The target is a protein kinase domain-containing protein from Arthropoda, and the binder is a small helical protein.

Target sequence: MIYVDETDPIDENEEPPFQPRNVHVKKTNPTVEYTLGEELGRGKFGVVRLCFEKKSKKKLAAKFIKTISSQDRKDVEREVEIMCALQHPRLLQLYDAFDDGKNQMCLIMEW

Starting binder: MSKREEVRRFIREAEEFAEELLEILQKEEVDEADVELAKKKFETIEKRAKKVKKYSKKAEERISRIERRIDFNISMIAAREALRRRRRQ

A model of the two together, with the target as the first chain:
């Protein structure tokens, strides 16, 4: 019988997928679940817009990131992993994520 | 300083900056000075990054990911400042 830590470190041995804290990347357009509003900020790699979750009316931010190449998608996936692996303030938590097959991904963030 | 040490030092500094931006996002309010300082420091980071990225493909990949993270955080800081400004109108 082996009583070593094989079962205890399951969480440590399972590298987080592209699903930080139960967020799955959905293959739909974010406007199915969210109402998009005005642009709040713009960087070199994308734009942040105000958004509201239709079900709860929760005020959130939608970050749209250009993902033209497969490397772009990998970079975004890595960014999401970093955000979830770091002990982020709750004001920056990933709330939802979308990749509808067009050349961008959308990350929904709490403030 | 060796190329390897220069890469390690730069990565540490860039990652620390990314973390500083998260602290700014924790503030109750973000003002124009926060946005301007973040953008100015990022310009300096980008300028230095161009040299260090040329040292290897691995350095380029790691530094580019950090730059994406920095840009993401700055865009969120700018978004919070824009929202604050609009509430005053």
């Amino acid at each position: 019988m082996i009583y070593v830590d094989e079962t205890d470190p399951i969480d440590e041995n399972e590298e987080p997928p592209f699903q930080p804290r139960n967020v799955h990347v959905k293959k739909t357009n974010p406007t199915v679940e969210y109402t998009l509003g005005e642009e709040l900020g713009r960087g070199k790699f994308g734009v942040v817009r105000l958004c509201f979750e239709k079900k709860s009316k929760k005020k959130l931010a939608a970050k749209f990131i250009k993902t033209i190449s497969s490397q772009d998608r990998k970079d975004v996936e890595r960014e999401v992993e970093i955000m979830c692996a770091l002990q982020h303030p709750r004001l920056l938590q990933l709330y939802d994520a979308f990749d509808d097959g067009k050349n961008q991904m959308c990350l929904i963030m709490e403030w | 300083m060796s190329k390897r040490e220069e890469v390690r030092r730069f990565i540490r500094e860039a990652e620390e900056f990314a973390e500083e931006l998260l602290e700014i996002l924790q503030k109750e309010e973000v003002d124009e000075a926060d946005v301007e300082l973040a953008k100015k420091k990022f310009e300096t980071i980008e300028k230095r990054a161009k040299k260090v990225k040329k040292y290897s493909k691995k350095a380029e990949e790691r530094i580019s990911r950090i730059e994406r993270r920095i840009d993401f955080n700055i865009s969120m800081i700018a978004a919070r400042e824009a929202l604050r400004r609009r509430r005053r109108q």

Every structure and every verdict on binding here comes from computer prediction; nothing has been measured at the bench.

## Round 1: Q26E + R68Q + S75E

The first parent is the starting design, and this round places three mutations on it: Q26E on helix 1, with R68Q and S75E on helix 3. The triple mutant is much less likely to bind, by the model, so the parent stays. In the parent, Arg68 lies against the target's Phe45 and forms a salt bridge with its Asp72, Ser75 hydrogen-bonds to Lys63, and Gln26 only grazes Leu91. The variant's placement is too uncertain to say what replaces these contacts. A likely contributor is R68Q, since glutamine has no charge to offer Asp72.

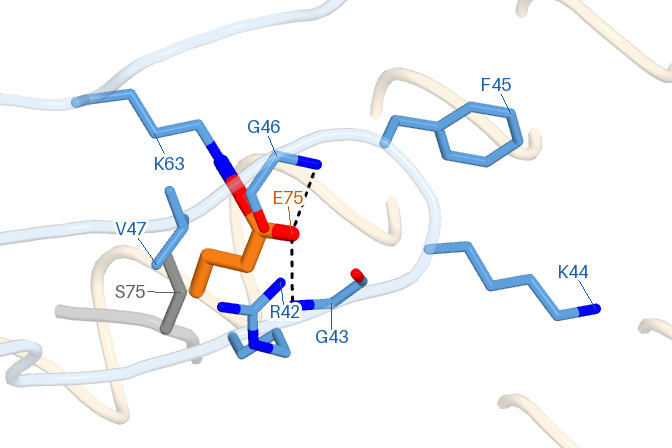
S75E with the old side chain in gray, the new one in orange and target residues, including Gly43, Lys44 and Lys63, in blue. Throughout, dashed lines are the polar contacts of just the one model drawn; only those that persist from model to model count as bonds in the text.

## Round 2: R68W + D71L

Both mutations sit on helix 3, one turn apart. The double mutant is a far poorer predicted binder, and the parent is kept. Asp71 rests against the target's Gly43, Lys44 and Phe45, and its side chain hydrogen-bonds to the backbone of Lys44 and Phe45. Arg68 contributes its contact with Phe45 and its salt bridge to Asp72. Tryptophan and leucine are both uncharged, so the probable cost is the loss of polar and charged partners, though the pair cannot be separated and the new pose is unreliable.

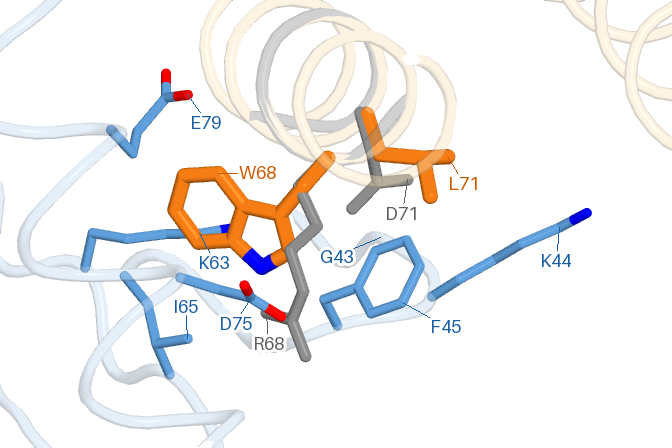
R68W and D71L, laid onto the earlier design's pose, near target residues Lys44, Phe45 and Asp75.

## Round 3: R65W + S75W

Two tryptophans go onto helix 3 here. Predicted binding is greatly reduced, and the parent carries on. Arg65 begins in a slightly awkward spot, with the like charge of the target's Arg78 close by, while Ser75 hydrogen-bonds to Lys63. Removing the charge at 65 might have been expected to help, but no such benefit shows. The bulk of Trp75 is a plausible problem where a small serine sat, although the model cannot place the variant firmly enough to confirm it.

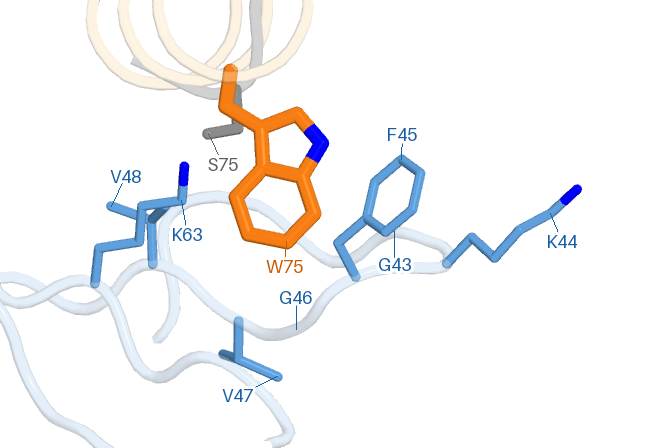
S75W beside target residues Gly43, Lys44, Val48 and Lys63.

## Round 4: R69Q + A79L

Again both mutations are on helix 3. The variant ranks worse, so the parent remains in place. Ala79 nestles against the target's Leu40 and Val48, a greasy patch, whereas Arg69 has only a marginal contact with Glu79 of the target. Leucine is just as hydrophobic as alanine but larger, so crowding may be the difficulty. That is tentative: R69Q also removes a positive charge near Glu79, and the variant's contacts are not dependable.

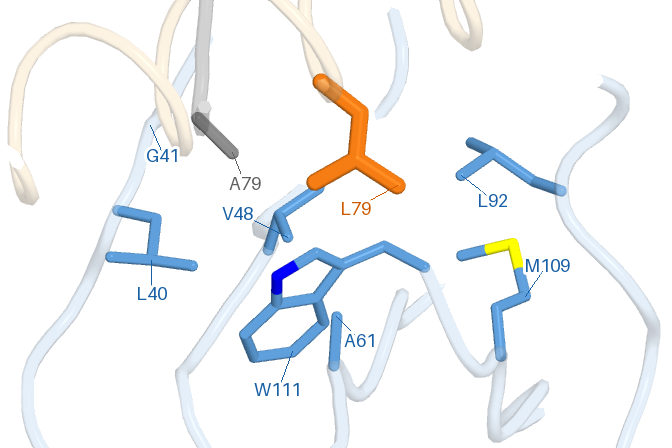
A79L near target residues Leu40, Val48, Leu92 and Trp111.

## Round 5: Q26I + A82M

This pair joins Gln26 on helix 1 with Ala82 toward the end of helix 3. It is a poorer predicted binder than the parent, which is retained. Gln26 has a faint contact with the target's Leu91, and Ala82 lies against Leu40. Both replacements are more hydrophobic and both neighbors are leucines, so simple polarity would not forecast this loss. The contacts do not explain it, and the variant's pose is too doubtful to help.

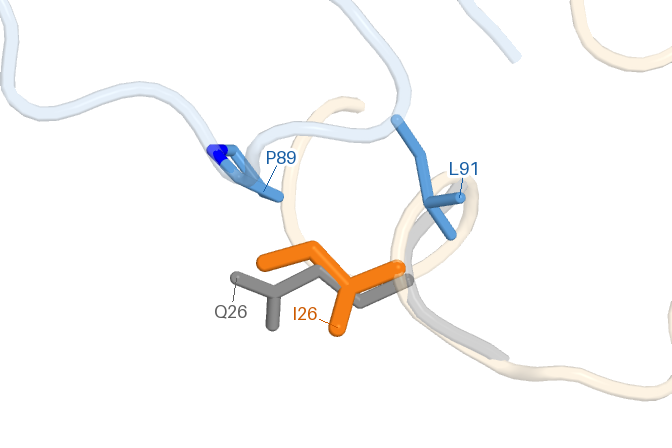
Q26I, laid onto the earlier design's pose, with target residues Pro89 and Leu91.

## Round 6: D71A + F72N

Two neighbors on helix 3 change together. The mutations are predicted to diminish binding severely, and the parent is unchanged. Asp71 holds the Gly43–Phe45 loop of the target through its contacts and its hydrogen bonds to backbone. Phe72 sits among Lys63, Met83 and Met109. Alanine cannot make the side-chain hydrogen bonds, and asparagine puts a polar group beside the methionines. Either loss could matter; with no trustworthy pose for the variant, their shares stay unknown.

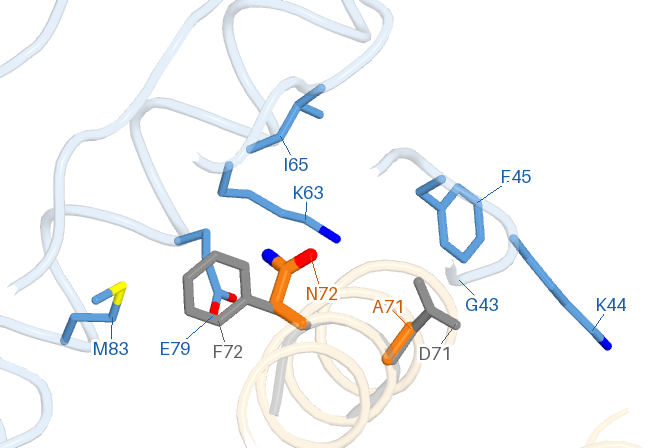
D71A and F72N, laid onto the earlier design's pose, near target residues Lys44, Phe45, Lys63 and Met83.

## Round 7: R80G + A82S

Both mutations fall near the end of helix 3. Predicted binding is unchanged, and the parent is not replaced. Arg80 has no steady partner on the target in the parent; Gly80 comes just within reach of Trp111. Ala82 rests on Leu40, and Ser82 keeps only a trace of that contact. Elsewhere, Gln26 now settles against Leu91. The modest changes fit the flat result, perhaps because serine is nearly as small as alanine.

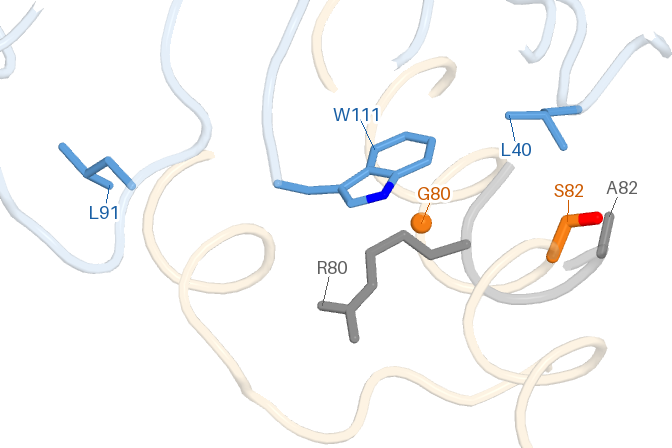
R80G and A82S near target residues Leu40, Leu91 and Trp111.

## Round 8: L22I + D71S + R86S

One mutation is on helix 1 and two are on helix 3. The triple mutant is much less likely to bind, by the model, and the parent survives. Leu22 has no steady contact with the target. Asp71 hydrogen-bonds to the backbone of Lys44 and Phe45, and Arg86 makes a salt bridge with Glu38. Serine is polar but uncharged, so the variant loses a negative charge near Lys44 and a positive one near Glu38. Those losses are reasonable suspects, not proven causes, as the new pose is insecure.

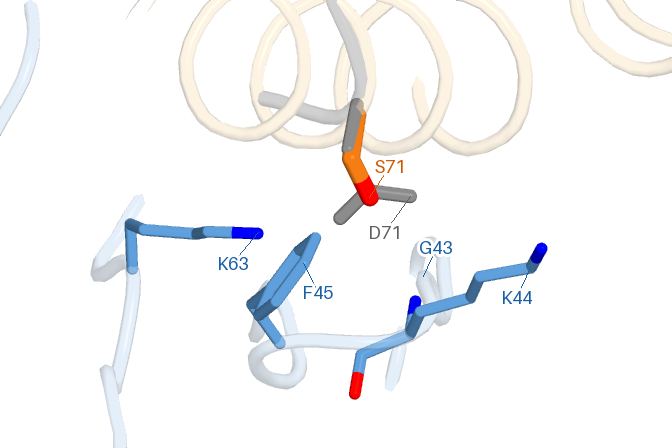
D71S, laid onto the earlier design's pose, near target residues Gly43, Lys44, Phe45 and Lys63.

## Round 9: E60A + R68Q + F72I

All three mutations lie along helix 3. The variant ranks worse than the parent, which goes forward again. Glu60 touches nothing steadily on the target. Arg68 pairs with Asp72 and covers Phe45, while Phe72 contacts Lys63, Met83 and Met109. Isoleucine keeps position 72 hydrophobic, so polarity there is not the obvious fault; the missing charge at 68 is an easier explanation. Still, nothing here tests it alone, and the variant's contacts are unclear.

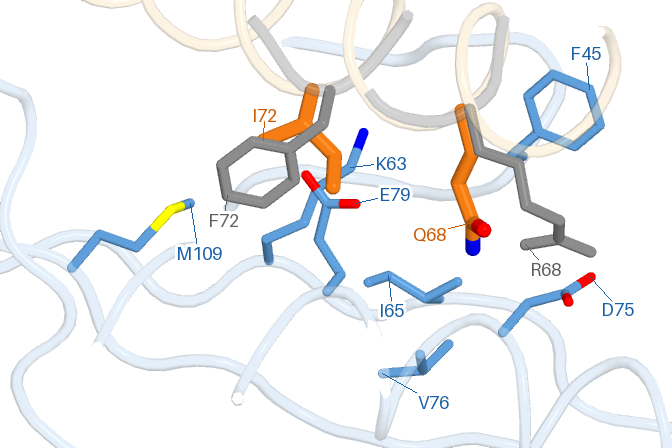
R68Q and F72I near target residues Phe45, Lys63, Asp75 and Met109.

## Round 10: R68I + F72W + R80M

Helix 3 takes three more mutations. Predicted binding is reduced, leaving the parent as it was. Isoleucine at 68 could still touch the target's Phe45 but cannot pair with Asp72, which probably counts against it. Phe72, among Lys63, Met83 and Met109, becomes the larger tryptophan. Arg80 begins without a steady contact, so its change to methionine has no clear meaning. The model offers no reliable view of the new arrangement.

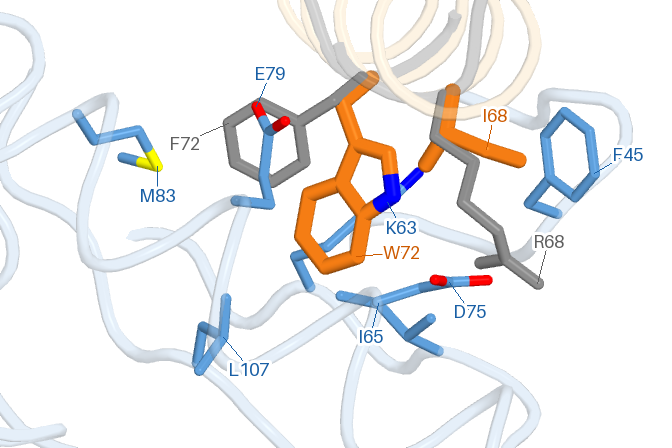
R68I and F72W, laid onto the earlier design's pose, near target residues Phe45, Lys63, Asp75 and Met83.

## Round 11: E46G + A79G + A82L

This round reaches helix 2 through E46G and helix 3 through the other two mutations. It gives a poorer predicted binder, and the parent holds. Glu46 forms a salt bridge with the target's Lys44, Ala79 touches Leu40 and Val48, and Ala82 also meets Leu40. Glycine at 46 removes the charge that answers Lys44, a likely cost. Glycine at 79 gives up hydrophobic surface as well, so no single mutation can be blamed, and the variant's pose is not firm.

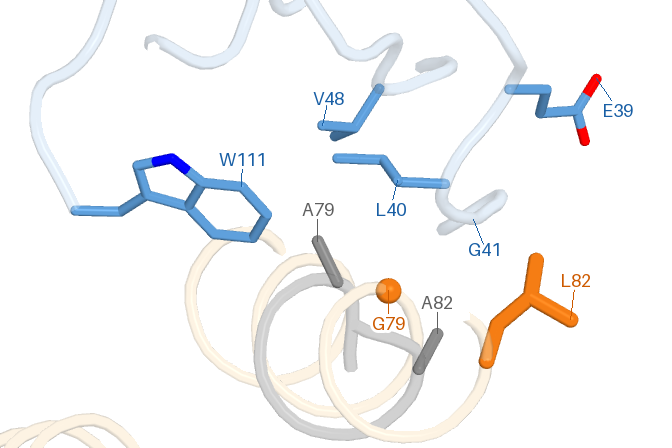
A79G and A82L near target residues Leu40, Val48 and Trp111.

## Round 12: L25M + R69L + F72W

One helix 1 mutation joins two on helix 3. The variant is less likely to bind, by the model, and the parent persists. Leu25 and Arg69 have only slight contacts, with the target's Leu91 and Glu79 respectively. Phe72 is the more embedded residue, against Lys63, Met83 and Met109. Tryptophan is aromatic like phenylalanine but bigger, so a tight fit could be at fault. R69L also discards a charge near Glu79, and the uncertain pose leaves the matter open.

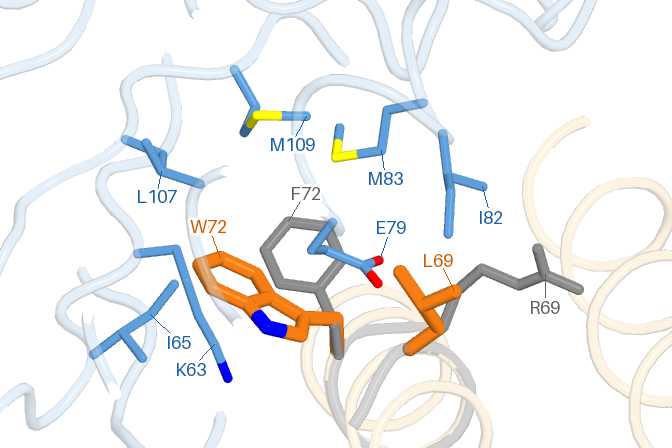
R69L and F72W, laid onto the earlier design's pose, near target residues Lys63, Glu79, Met83 and Met109.

## Round 13: R68H + R69Y + D71I

Three nearby helix 3 positions change at once. The result is a far poorer predicted binder, and the parent is kept. Arg68 loses its dependable positive charge, which had paired with the target's Asp72; Arg69 gives up its marginal place near Glu79; and Asp71 loses the side chain that hydrogen-bonds to the Lys44 and Phe45 backbone. Isoleucine cannot make those hydrogen bonds, a likely part of the damage. The variant's own contacts cannot be read with confidence.

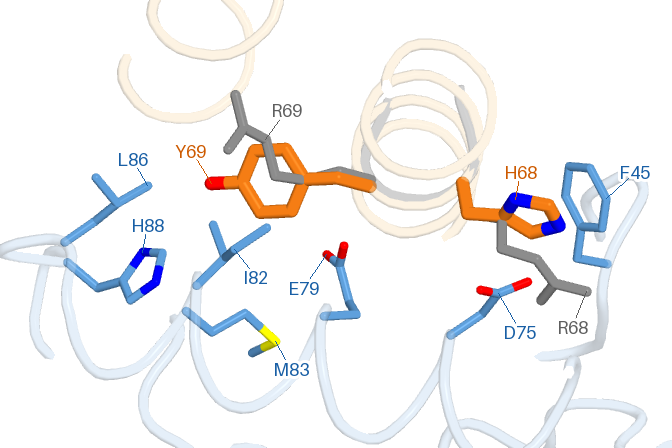
R68H and R69Y, laid onto the earlier design's pose, near target residues Phe45, Asp75, Glu79 and Met83.

## Round 14: D71P + A79W + R86I

These mutations are spread along helix 3. They are predicted to diminish binding strongly, so the parent does not move. Asp71 had gripped the Gly43–Phe45 loop, Ala79 had rested on Leu40 and Val48, and Arg86 had paired with Glu38. Proline is a poor fit inside a helix, which alone could disturb the binder, while the other two mutations bring great bulk and a lost charge. The effects are inseparable, and no dependable pose emerges.

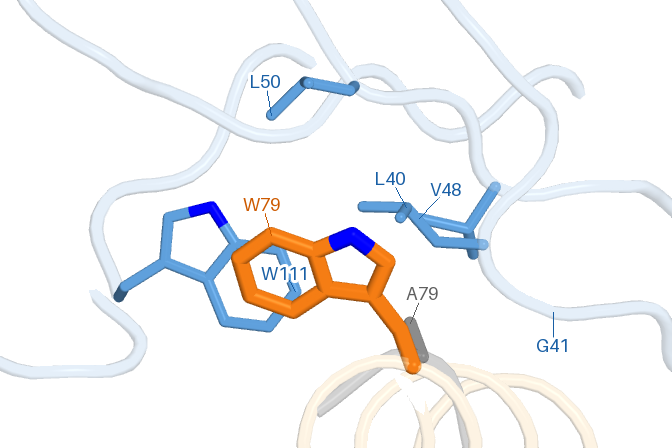
A79W, laid onto the earlier design's pose, near target residues Leu40, Val48, Leu50 and Trp111.

## Round 15: S64H + F72L

Both mutations are on helix 3, two turns apart. The pair is a far better predicted binder and becomes the new parent. Ser64 had no steady contact; His64 now lies against the target's Phe45. Leu72 keeps Lys63, exchanges Met83 and Met109 for Phe45 and Ile65, and remains hydrophobic. Gln26 also gains Leu91, and Arg65 gains Gln71 and a salt bridge with Asp75, while Ser75 loses its hydrogen bond to Lys63. An aromatic histidine beside Phe45 is a sensible part of the gain, but the mutations are not separated.

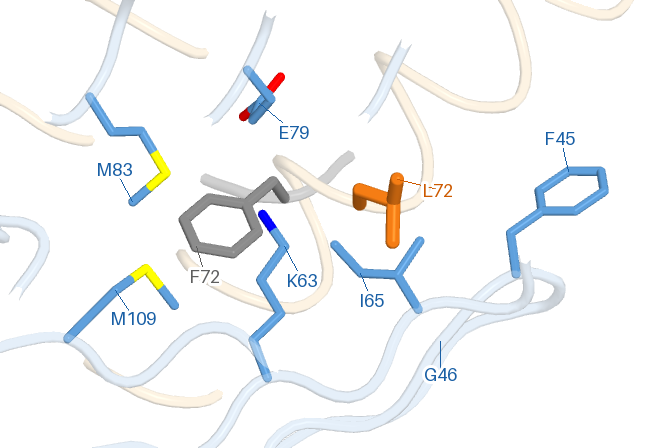
F72L near target residues Phe45, Lys63, Ile65, Met83 and Met109.

## Round 16: L22S + E61R + A82K

On the new parent, L22S changes helix 1, and E61R and A82K change helix 3. The variant ranks better and takes over as parent. Residue 22 has no steady contact before or after. Arg61 now reaches the target's Gln71, and Lys82 still lies against Leu40. His64 adds a hydrogen bond to Asp72, and Glu67 meets Phe45. Arg65 trades Gln71 and its Asp75 salt bridge for looser contact with Asp75, and Arg68 drops a hydrogen bond to the Lys66 backbone. Arg61's long polar side chain probably suits Gln71, though credit is shared.

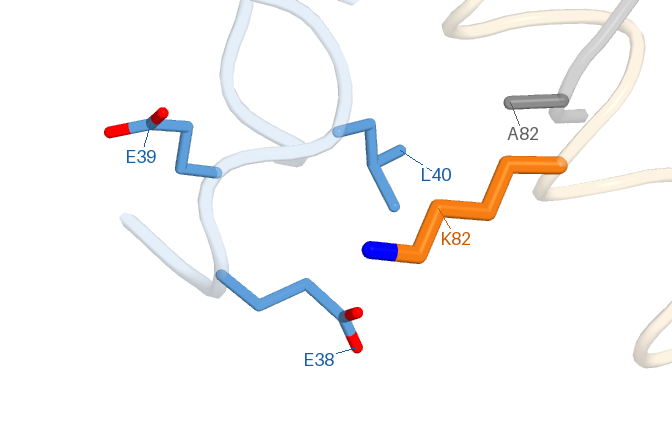
A82K near target residues Glu38, Glu39 and Leu40.

## Round 17: S75A + R80K

Two helix 3 mutations are tried on the latest parent. Predicted binding is unchanged, so that parent stays. Ser75 had hydrogen-bonded to the backbone of the target's Gly43; Ala75 instead touches Arg42. Arg80 had lain against Trp111, and Lys80 merely skims it. Glu67 also loses Phe45, and Leu72 loses Lys63. Both replacements are conservative in size or charge, which may be why the outcome holds despite the thinner contacts.

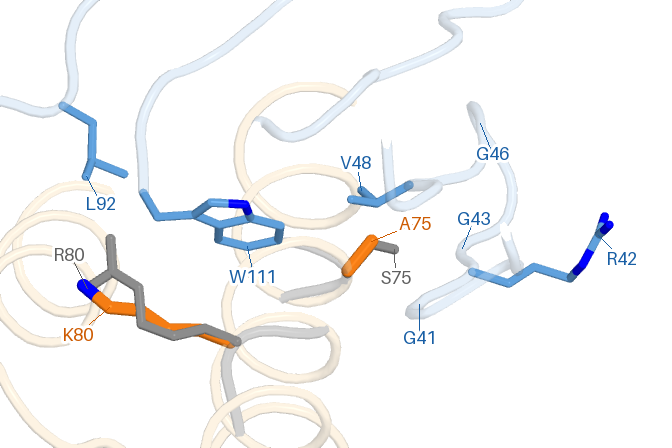
S75A and R80K near target residues Arg42, Gly43, Val48 and Trp111.

## The final design

The best design is the parent from round 16, which carries S64H + F72L + L22S + E61R + A82K. It ranks far better than the starting design, with a confidently predicted interface.

Final binder: MSKREEVRRFIREAEEFAEELSEILQKEEVDEADVELAKKKFETIEKRAKKVKKYSKKAERRIHRIERRIDLNISMIAAREKLRRRRRQ

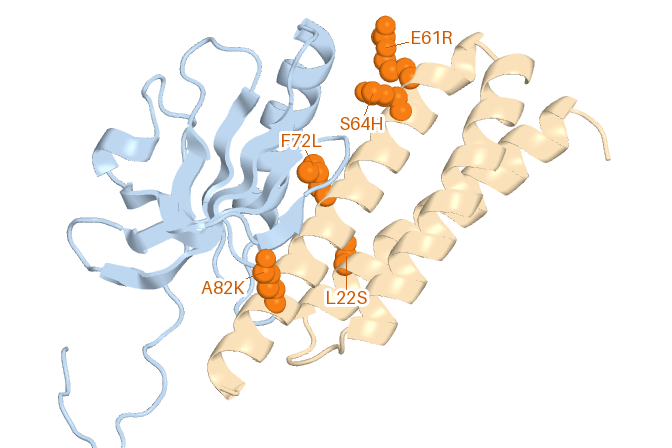
The whole final complex, with the target in pale blue, the binder in pale orange and the side chains that differ from the start as orange spheres.

## What this target wants from a binder

The predictions favor one long helix, helix 3, carrying most of the interface, with charges matched to the target at its edges and hydrophobic side chains between them.

Position 71 has the most consistent story. Aspartate hydrogen-bonds to the backbone of the target's Lys44 and Phe45, and every variant that replaces it ranks far worse, always with other mutations present. Keep it. Position 68 favors arginine, which in the final model pairs with Asp72 and Asp75; every uncharged or weakly charged substitute appears in a losing variant. Arg86 opposite Glu38 and Glu46 opposite Lys44 follow the same logic of opposite charges, on thinner evidence.

Position 72 needs a hydrophobic side chain, and leucine is the one found in a winning pair. Tryptophan, isoleucine and asparagine all occur in losing combinations, so hydrophobicity alone is not enough. Histidine at 64, near Phe45 and Asp72, and arginine at 61, near Gln71, are worth keeping, though neither was tested alone.

Position 79 seems to want alanine against Leu40 and Val48, as glycine, leucine and tryptophan all came with losses. Position 75 should stay small: serine and alanine serve about equally, while glutamate and tryptophan accompany large drops. Position 82 follows no simple size rule, since lysine appears in a winner but methionine and leucine in losers. Position 80 tolerates glycine or lysine in the pairs tried. Met76, amid Val48, Ala61 and Trp111, was never varied, so its importance is only inferred.

Above all, avoid stripping charge from 68 and 71 or forcing bulk into 75 and 79.